The target is pyridoxamine 5'-phosphate oxidase from Enemella dayhoffiae, possibly one domain of it, and the binder is a 93-residue miniprotein.

Target sequence: MNDPVQELDESECWRLLGSQQVGRLATGAQPRPEIFPVNFVLDEGSIVFRTAPGNKLITLVINNQVAFEVDEYAAEASGWSVVCHGRAAIVEDAERIDRIAGLGLQPWVSTIKTHYVAIEVDEITGRRFNFGEQPEIEG

Starting binder: QNPLAPVLKLLKFFEGPDLLEGIRTPFQGVRENPGLTVSPEDVKLLREELEEFAKRVKNRELVRRVGQSTLDFLKSMGISDTEFAEEVIREAQ

Backbone model:
Amino acid sequence: MNDPVQELDESECWRLLGSQQVGRLATGAQPRPEIFPVNFVLDEGSIVFRTAPGNKLITLVINNQVAFEVDEYAAEASGWSVVCHGRAAIVEDAERIDRIAGLGLQPWVSTIKTHYVAIEVDEITGRRFNFGEQPEIEG
Amino acid sequence: QNPLAPVLKLLKFFEGPDLLEGIRTPFQGVRENPGLTVSPEDVKLLREELEEFAKRVKNRELVRRVGQSTLDFLKSMGISDTEFAEEVIREAQ
């Protein structure tokens, strides 16, 4: 029996999340949910990205409940998706800020200030898809 | 546990015109939720953050309007400790 959708265990979810450099941040309603692609790194179980102070960041401060998604698909309808739910906060600790910059999420030379935002992950789930195979007839 | 925590963070990290609309949402959320209590300690933290905001931010009209929004919130909650917001408004003129 083939199951075209398989749940991933947590350790595999974290491994796959760490293999990507771009994910999709989904904000909570304020007043509507929004989705943004962000470059990110992992910092000890947190998802960290950089953003400018503007309406996107204000939304995160007002409603810190977020989802974060990464995936990788092949043309034959196979692949995987990992979703995190968590709480976003501006990173304030100077030592943590220096560490994050060293992980490769450095600010560009810019006239615009940016902040690091960390998502503390409350739940991580993932699925692997394989829709390229037809079920056996007779089954 | 601090129902004003979003306001404190907005005052700490933002200096632009979007801030005024941004603080209205959490203030209104507190006014509309009778289960939330604003303690004297919460007000003390709001005072400290507003005063630092007022010292740091060059746009004096923004400072005045944020001070006014803070004052309006305090009055709407029946909080008598309002002088710090009034002083921010006066000093921004």
């Amino acid at each position: 029996m083939n199951d075209p959708v398989q749940e991933l265990d947590e350790s595999e979810c974290w491994r796959l999340l760490g293999s990507q450099q771009v994910g999709r941040l989904a904000t909570g309603a304020q007043p509507r949910p929004e989705i943004f692609p962000v470059n990110f790194v992992l910092d000890e179980g947190s998802i960290v990205f950089r953003t400018a102070p503007g309406n996107k960041l204000i939304t995160l401060v007002i409603n810190n409940q977020v989802a974060f998604e990464v995936d990788e698909y092949a043309a034959e309808a196979s692949g995987w998706s990992v979703v995190c739910h968590g709480r976003a906060a501006i990173v304030e600790d100077a030592e943590r800020i220096d560490r994050i910059a060293g992980l490769g999420l450095q600010p560009w030379v810019s006239t615009i200030k940016t902040h690091y935002v960390a998502i503390e992950v409350d739940e991580i789930t993932g699925r692997r898809f394989n829709f390229g195979e037809q079920p056996e007839i007779e089954g | 546990q601090n129902p004003l925590a979003p306001v404190l963070k907005l005052l700490k990290f933002f200096e632009g015109p979007d801030l005024l609309e941004g603080i209205r949402t959490p203030f209104q959320g507190v006014r509309e939720n009778p289960g939330l209590t604003v303690s004297p300690e919460d007000v003390k933290l709001l005072r400290e953050e507003l005063e630092e905001f007022a010292k740091r931010v060059k746009n004096r009209e923004l400072v005045r309007r944020v001070g006014q929004s803070t004052l309006d919130f305090l009055k709407s909650m029946g909080i008598s400790d309002t002088e710090f917001a009034e002083e921010v408004i006066r000093e921004a003129q």

The site comprises target helix residues N55, L57, I58, V61 and I62, strand residues I90 and H115, and nearby loop residues including P53, G54 and E92. All structures and outcomes here are computed, and none is measured. Each step mutates the template, meaning the best design so far.

Step 1 changes K to E at position 12 and D to N at position 18. Binder K12, in helix 1, forms a salt bridge with target E92, while D18, in helix 2, rests against target N55. The variant greatly reduces predicted binding and has no reliable pose. Placing an acid opposite E92 is a plausible cause, although neither mutation is isolated.

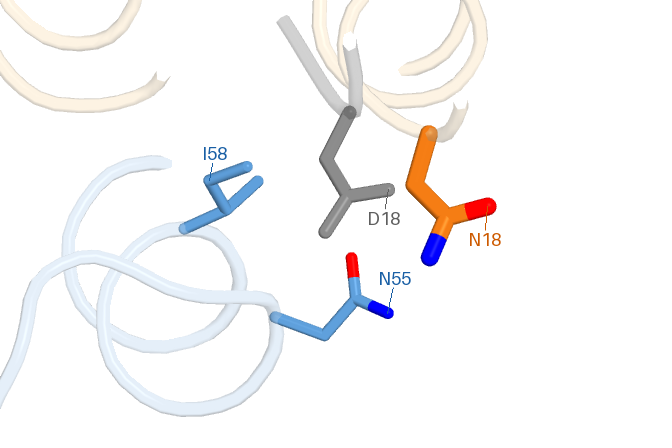
D to N at position 18 is overlaid on the template's pose near target N55 and I58, with the old side chain gray, the new one orange and target residues blue. Only one of the repeated predictions is pictured each time, with dashes for its possible hydrogen bonds; a bond that most other predictions lack is treated as absent in the text.

Step 2 changes F to Y at position 13 and T to S at position 25. Binder F13, in helix 1, lies against target I90, E92 and H115, and T25, in helix 2, against I62. Should these be adopted, the target is expected to be held far more weakly. The pose is uncertain, but an added ring hydroxyl and a lost methyl could each impair nonpolar packing.

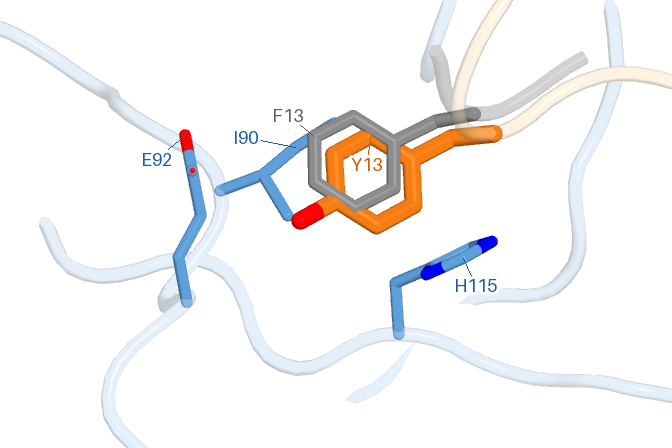
F to Y at position 13 is shown with target I90, E92 and H115.

Step 3 changes L to Y at position 19, where the helix 2 leucine grazes target I58. Carrying this mutation, the modelled complex appears much less stable than the template's. No dependable pose emerges, and the slight original contact does not explain the loss.

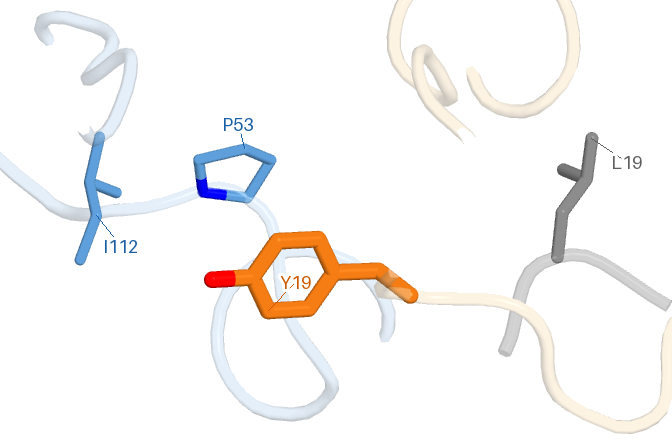
L to Y at position 19 is overlaid on the template's pose with target P53 and I112.

Step 4 changes F to Y at position 13 and F to W at position 14. Binder F13 meets the target's strands, and F14, in the following loop, contacts target P53, G54, L57 and I58. With both in place, predicted binding falls sharply and placement is uncertain. Enlarging adjacent rings may crowd the interface.

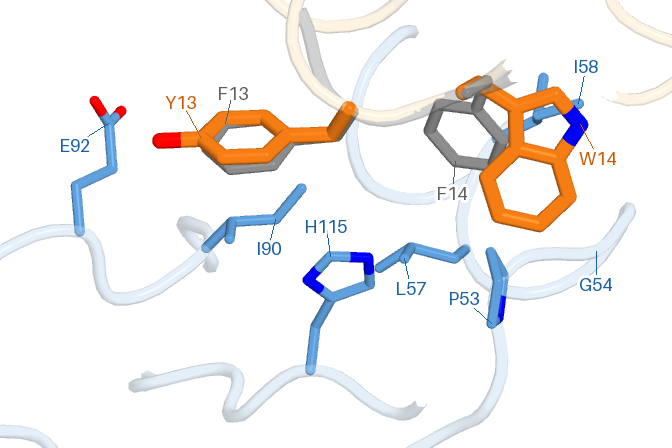
F to W at position 14 and F to Y at position 13 are overlaid on the template's pose with target P53, G54, L57, I58, I90, E92 and H115.

Step 5 changes L to F at position 10 and F to Y at position 14. Binder L10, in helix 1, sits on target I58 and V61, and F14 shares I58. The pair greatly reduces predicted binding, leaving no trustworthy pose. The target helix may not accommodate the extra bulk or the hydroxyl.

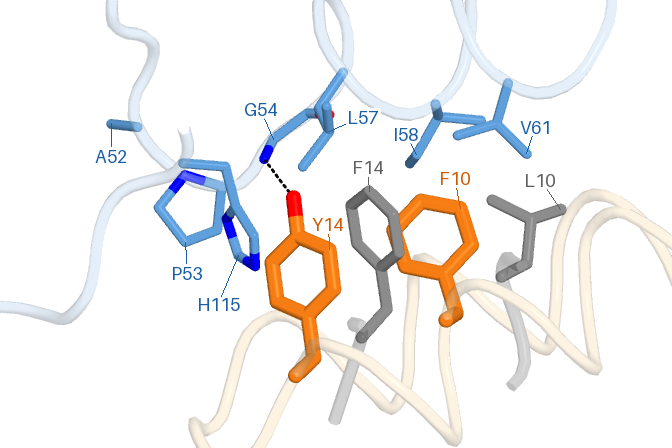
F to Y at position 14 and L to F at position 10 appear with target A52, P53, G54, L57, I58, V61 and H115.

Step 6 changes K to R at position 9, F to Y at position 13 and D to N at position 18. Binder K9, in helix 1, touches target V61 and pairs with E92; F13 contacts target I90, E92 and H115, and D18 contacts N55. With these adopted, the target is expected to be held more weakly, again without a reliable pose. Tyrosine 13 recurs among the losses, making it suspect, but it is never tested alone.

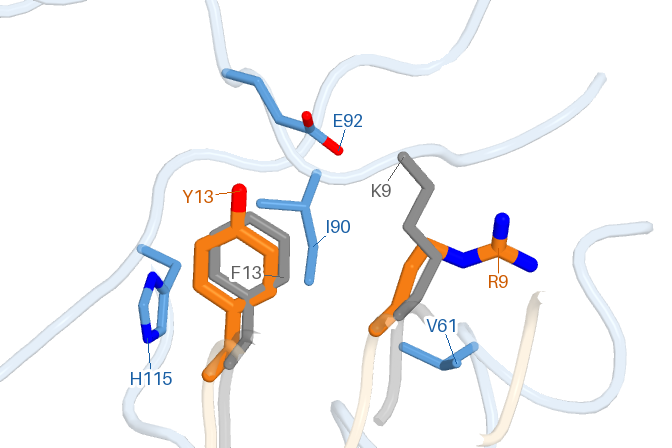
F to Y at position 13 and K to R at position 9 are shown with target V61, I90, E92 and H115.

Step 7 changes E to D at position 15, a binder loop residue that only brushes target K113. The modelled complex appears more stable, and this variant becomes the template. D15 still brushes K113, while binder R56 now approaches that like charge. These contacts do not account for the gain.

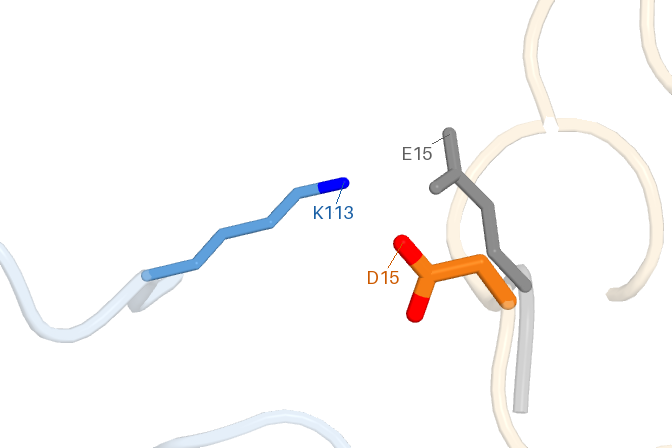
E to D at position 15 is shown with target K113.

Step 8 changes L to Y at position 19 on the new template, where the leucine still grazes target I58. Predicted binding falls steeply, with no credible pose. Having D15 in the binder is evidently not enough to accommodate this tyrosine.

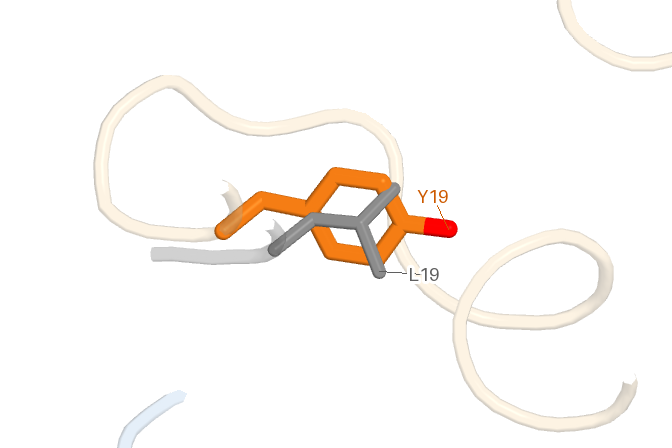
L to Y at position 19 is shown, with no target residue close enough to draw.

Step 9 changes K to F at position 9, replacing the lysine that touches target V61 and bridges to E92. The variant greatly reduces predicted binding, and its pose is unresolved. A bulky, rigid ring may fit poorly between those residues, and it offers the acid no charged partner.

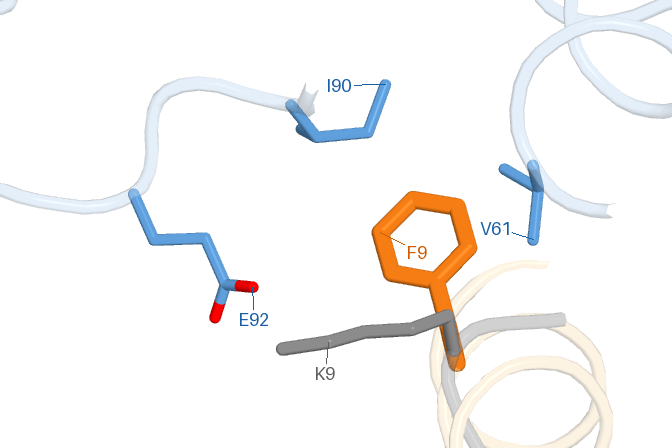
K to F at position 9 is shown with target V61, I90 and E92.

Step 10 changes F to L at position 13, D to I at position 15 and R to M at position 56. In this template, binder F13 adds a backbone hydrogen bond with target H115 to its packing, and D15 and helix 3 residue R56 lie near target K113. Should all three be adopted, the modelled hold on the target is far weaker, with no settled pose. Losing the ring or the acid may outweigh any relief of charge repulsion.

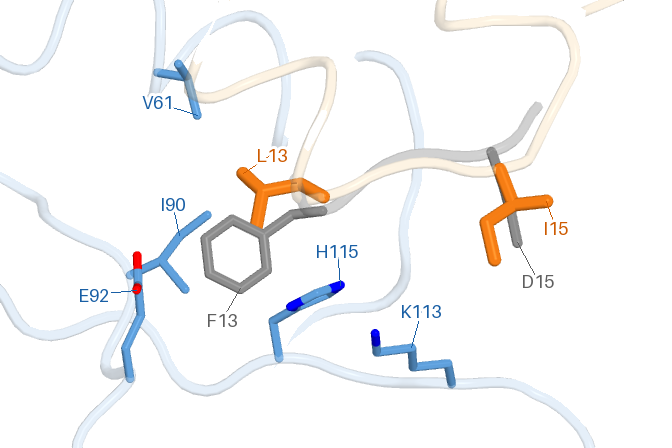
F to L at position 13 and D to I at position 15 appear with target V61, I90, E92, K113 and H115.

Step 11 changes K to E at position 12, D to F at position 18 and G to M at position 22. Binder K12 pairs with target E92, D18 meets N55, and G22, in helix 2, skims I58 and I62. The modelled complex appears much less stable and cannot be placed confidently. Charge reversal and crowding against the target helix are both possible causes.

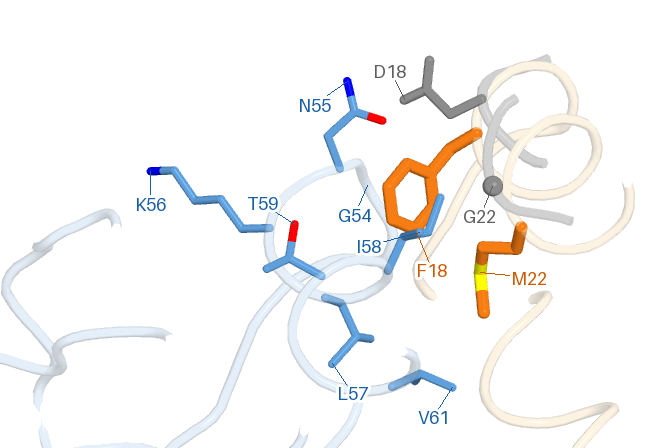
D to F at position 18 and G to M at position 22 are overlaid on the template's pose with target G54, N55, K56, L57, I58, T59 and V61.

Step 12 changes D to E at position 18 and P to A at position 26. These helix 2 residues rest on target N55 and I62, respectively. With both in place, predicted binding rises, and the variant becomes the template. Binder E18 now contacts target G54 and I58, A26 only grazes I62, and F14 loses G54. Glutamate's reach may help, or alanine may regularize the helix; this step cannot separate them.

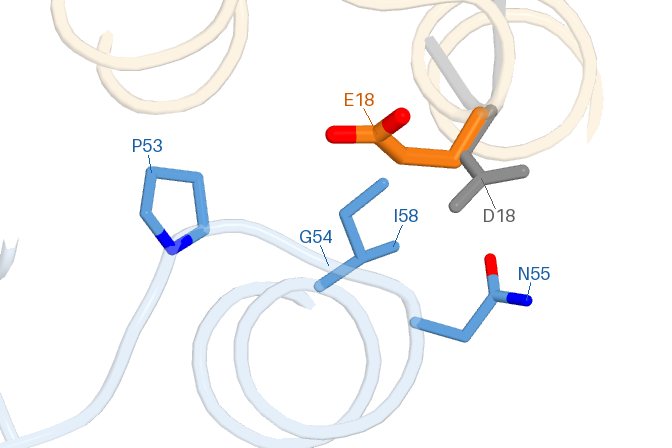
D to E at position 18 is shown with target P53, G54, N55 and I58.

Step 13 changes L to A at position 10, E to D at position 18 and A to V at position 26. Binder L10 now covers target I58, V61 and I62, E18 meets G54 and I58, and A26 grazes I62. The combination greatly reduces predicted binding and yields no reliable pose. Truncating L10 plausibly removes central hydrophobic packing, and valine is also a poorer helix former than alanine.

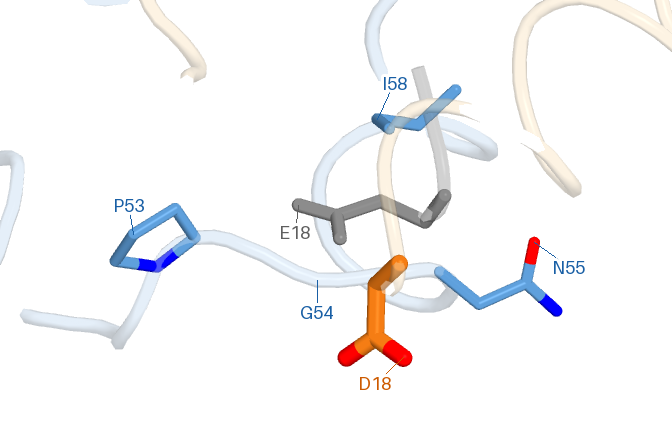
E to D at position 18 is shown with target P53, G54, N55 and I58.

Step 14 changes L to K at position 19, at the edge of target I58. With lysine adopted, the target is expected to be held far more weakly. The pose is uncertain, but a positive charge may suit this nonpolar neighbor poorly.

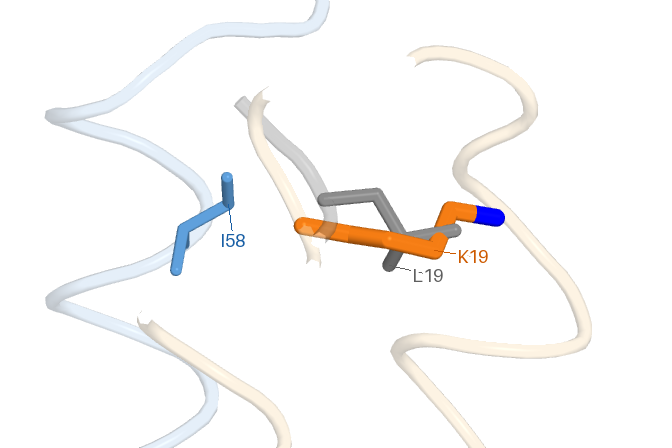
L to K at position 19 is shown with target I58.

Step 15 changes V to I at position 66, a helix 4 residue with no consistent target contact. The modelled complex appears about as stable as the template's, so the mutation is not kept. Binder I66 also stays off the interface, consistent with a conservative change having little effect.

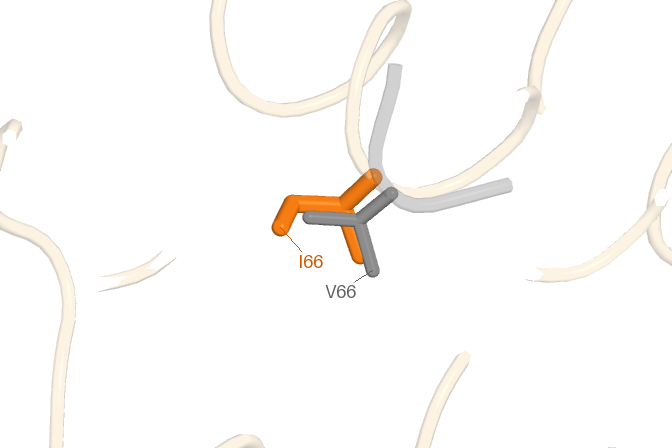
V to I at position 66 is shown, with no target residue close enough to draw.

Step 16 changes E to D at position 18, shortening the side chain that meets target G54 and I58. Predicted binding stays level, and the template retains E18. The aspartate rests on target N55 and hydrogen-bonds to its backbone, while binder P6 gains contact with target V61. Either acid therefore seems acceptable, which points toward alanine 26 for the gain in step 12 and toward the other mutations for the loss in step 13.

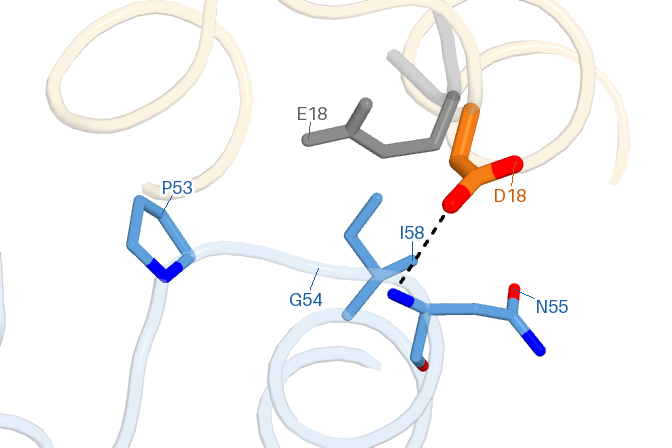
E to D at position 18 appears with target P53, G54, N55 and I58.

Step 17 changes K to T at position 9, L to Y at position 19 and G to S at position 35. Binder K9 bridges to target E92, L19 grazes I58, and loop residue G35 has no consistent target contact. The variant improves predicted binding and becomes the template. Binder T9 contacts target V61, Y19 lies on I58 and hydrogen-bonds to the G54 backbone, and S35 stays off the interface. Binder P6 gains target V61 and D15 gains P53, while F14 loses P53 and L57, and F13 loses its hydrogen bond with H115.

The tyrosine that lowers predicted binding in steps 3 and 8 is thus accommodated here. The accompanying mutations, or the inherited E18 and A26, may permit a shifted fit, but no single change can be credited.

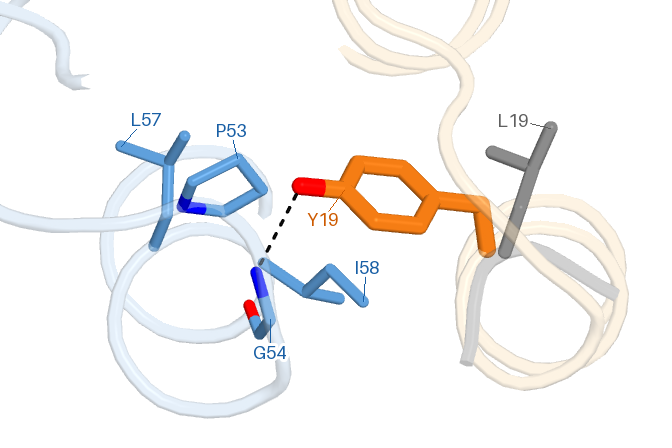
L to Y at position 19 is shown with target P53, G54, L57 and I58.

This design is the best overall, with a confidently modelled interface and far better predicted binding than the start. It carries the mutations to T9, D15, E18, Y19, A26 and S35.

Final binder: QNPLAPVLTLLKFFDGPEYLEGIRTAFQGVRENPSLTVSPEDVKLLREELEEFAKRVKNRELVRRVGQSTLDFLKSMGISDTEFAEEVIREAQ

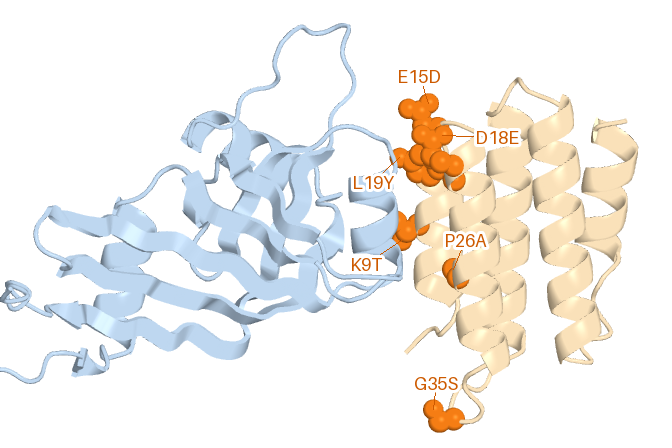
The final complex shows the target in pale blue and the binder in pale orange, with side chains that differ from the start as orange spheres.

The predictions favor nonpolar coverage of target I58, V61 and I62, centered on binder L10 and supported by P6, T9 and T25. They favor keeping F13 against target I90, E92 and H115, and a positive residue at binder position 12 opposite E92, though these preferences rest on combined mutations. The second salt bridge, from position 9, is dispensable in the final setting. Aspartate suits binder position 15, either acid suits 18, and alanine appears to suit 26. Tyrosine 19 can link target I58 with the G54 backbone, but is favored only alongside the other final changes.

The predictions disfavor phenylalanine at binder position 9 and lysine at 19. Less directly, they argue against an acid at 12, replacing L10 or F13, enlarging F14, and adding bulk at 18 and 22.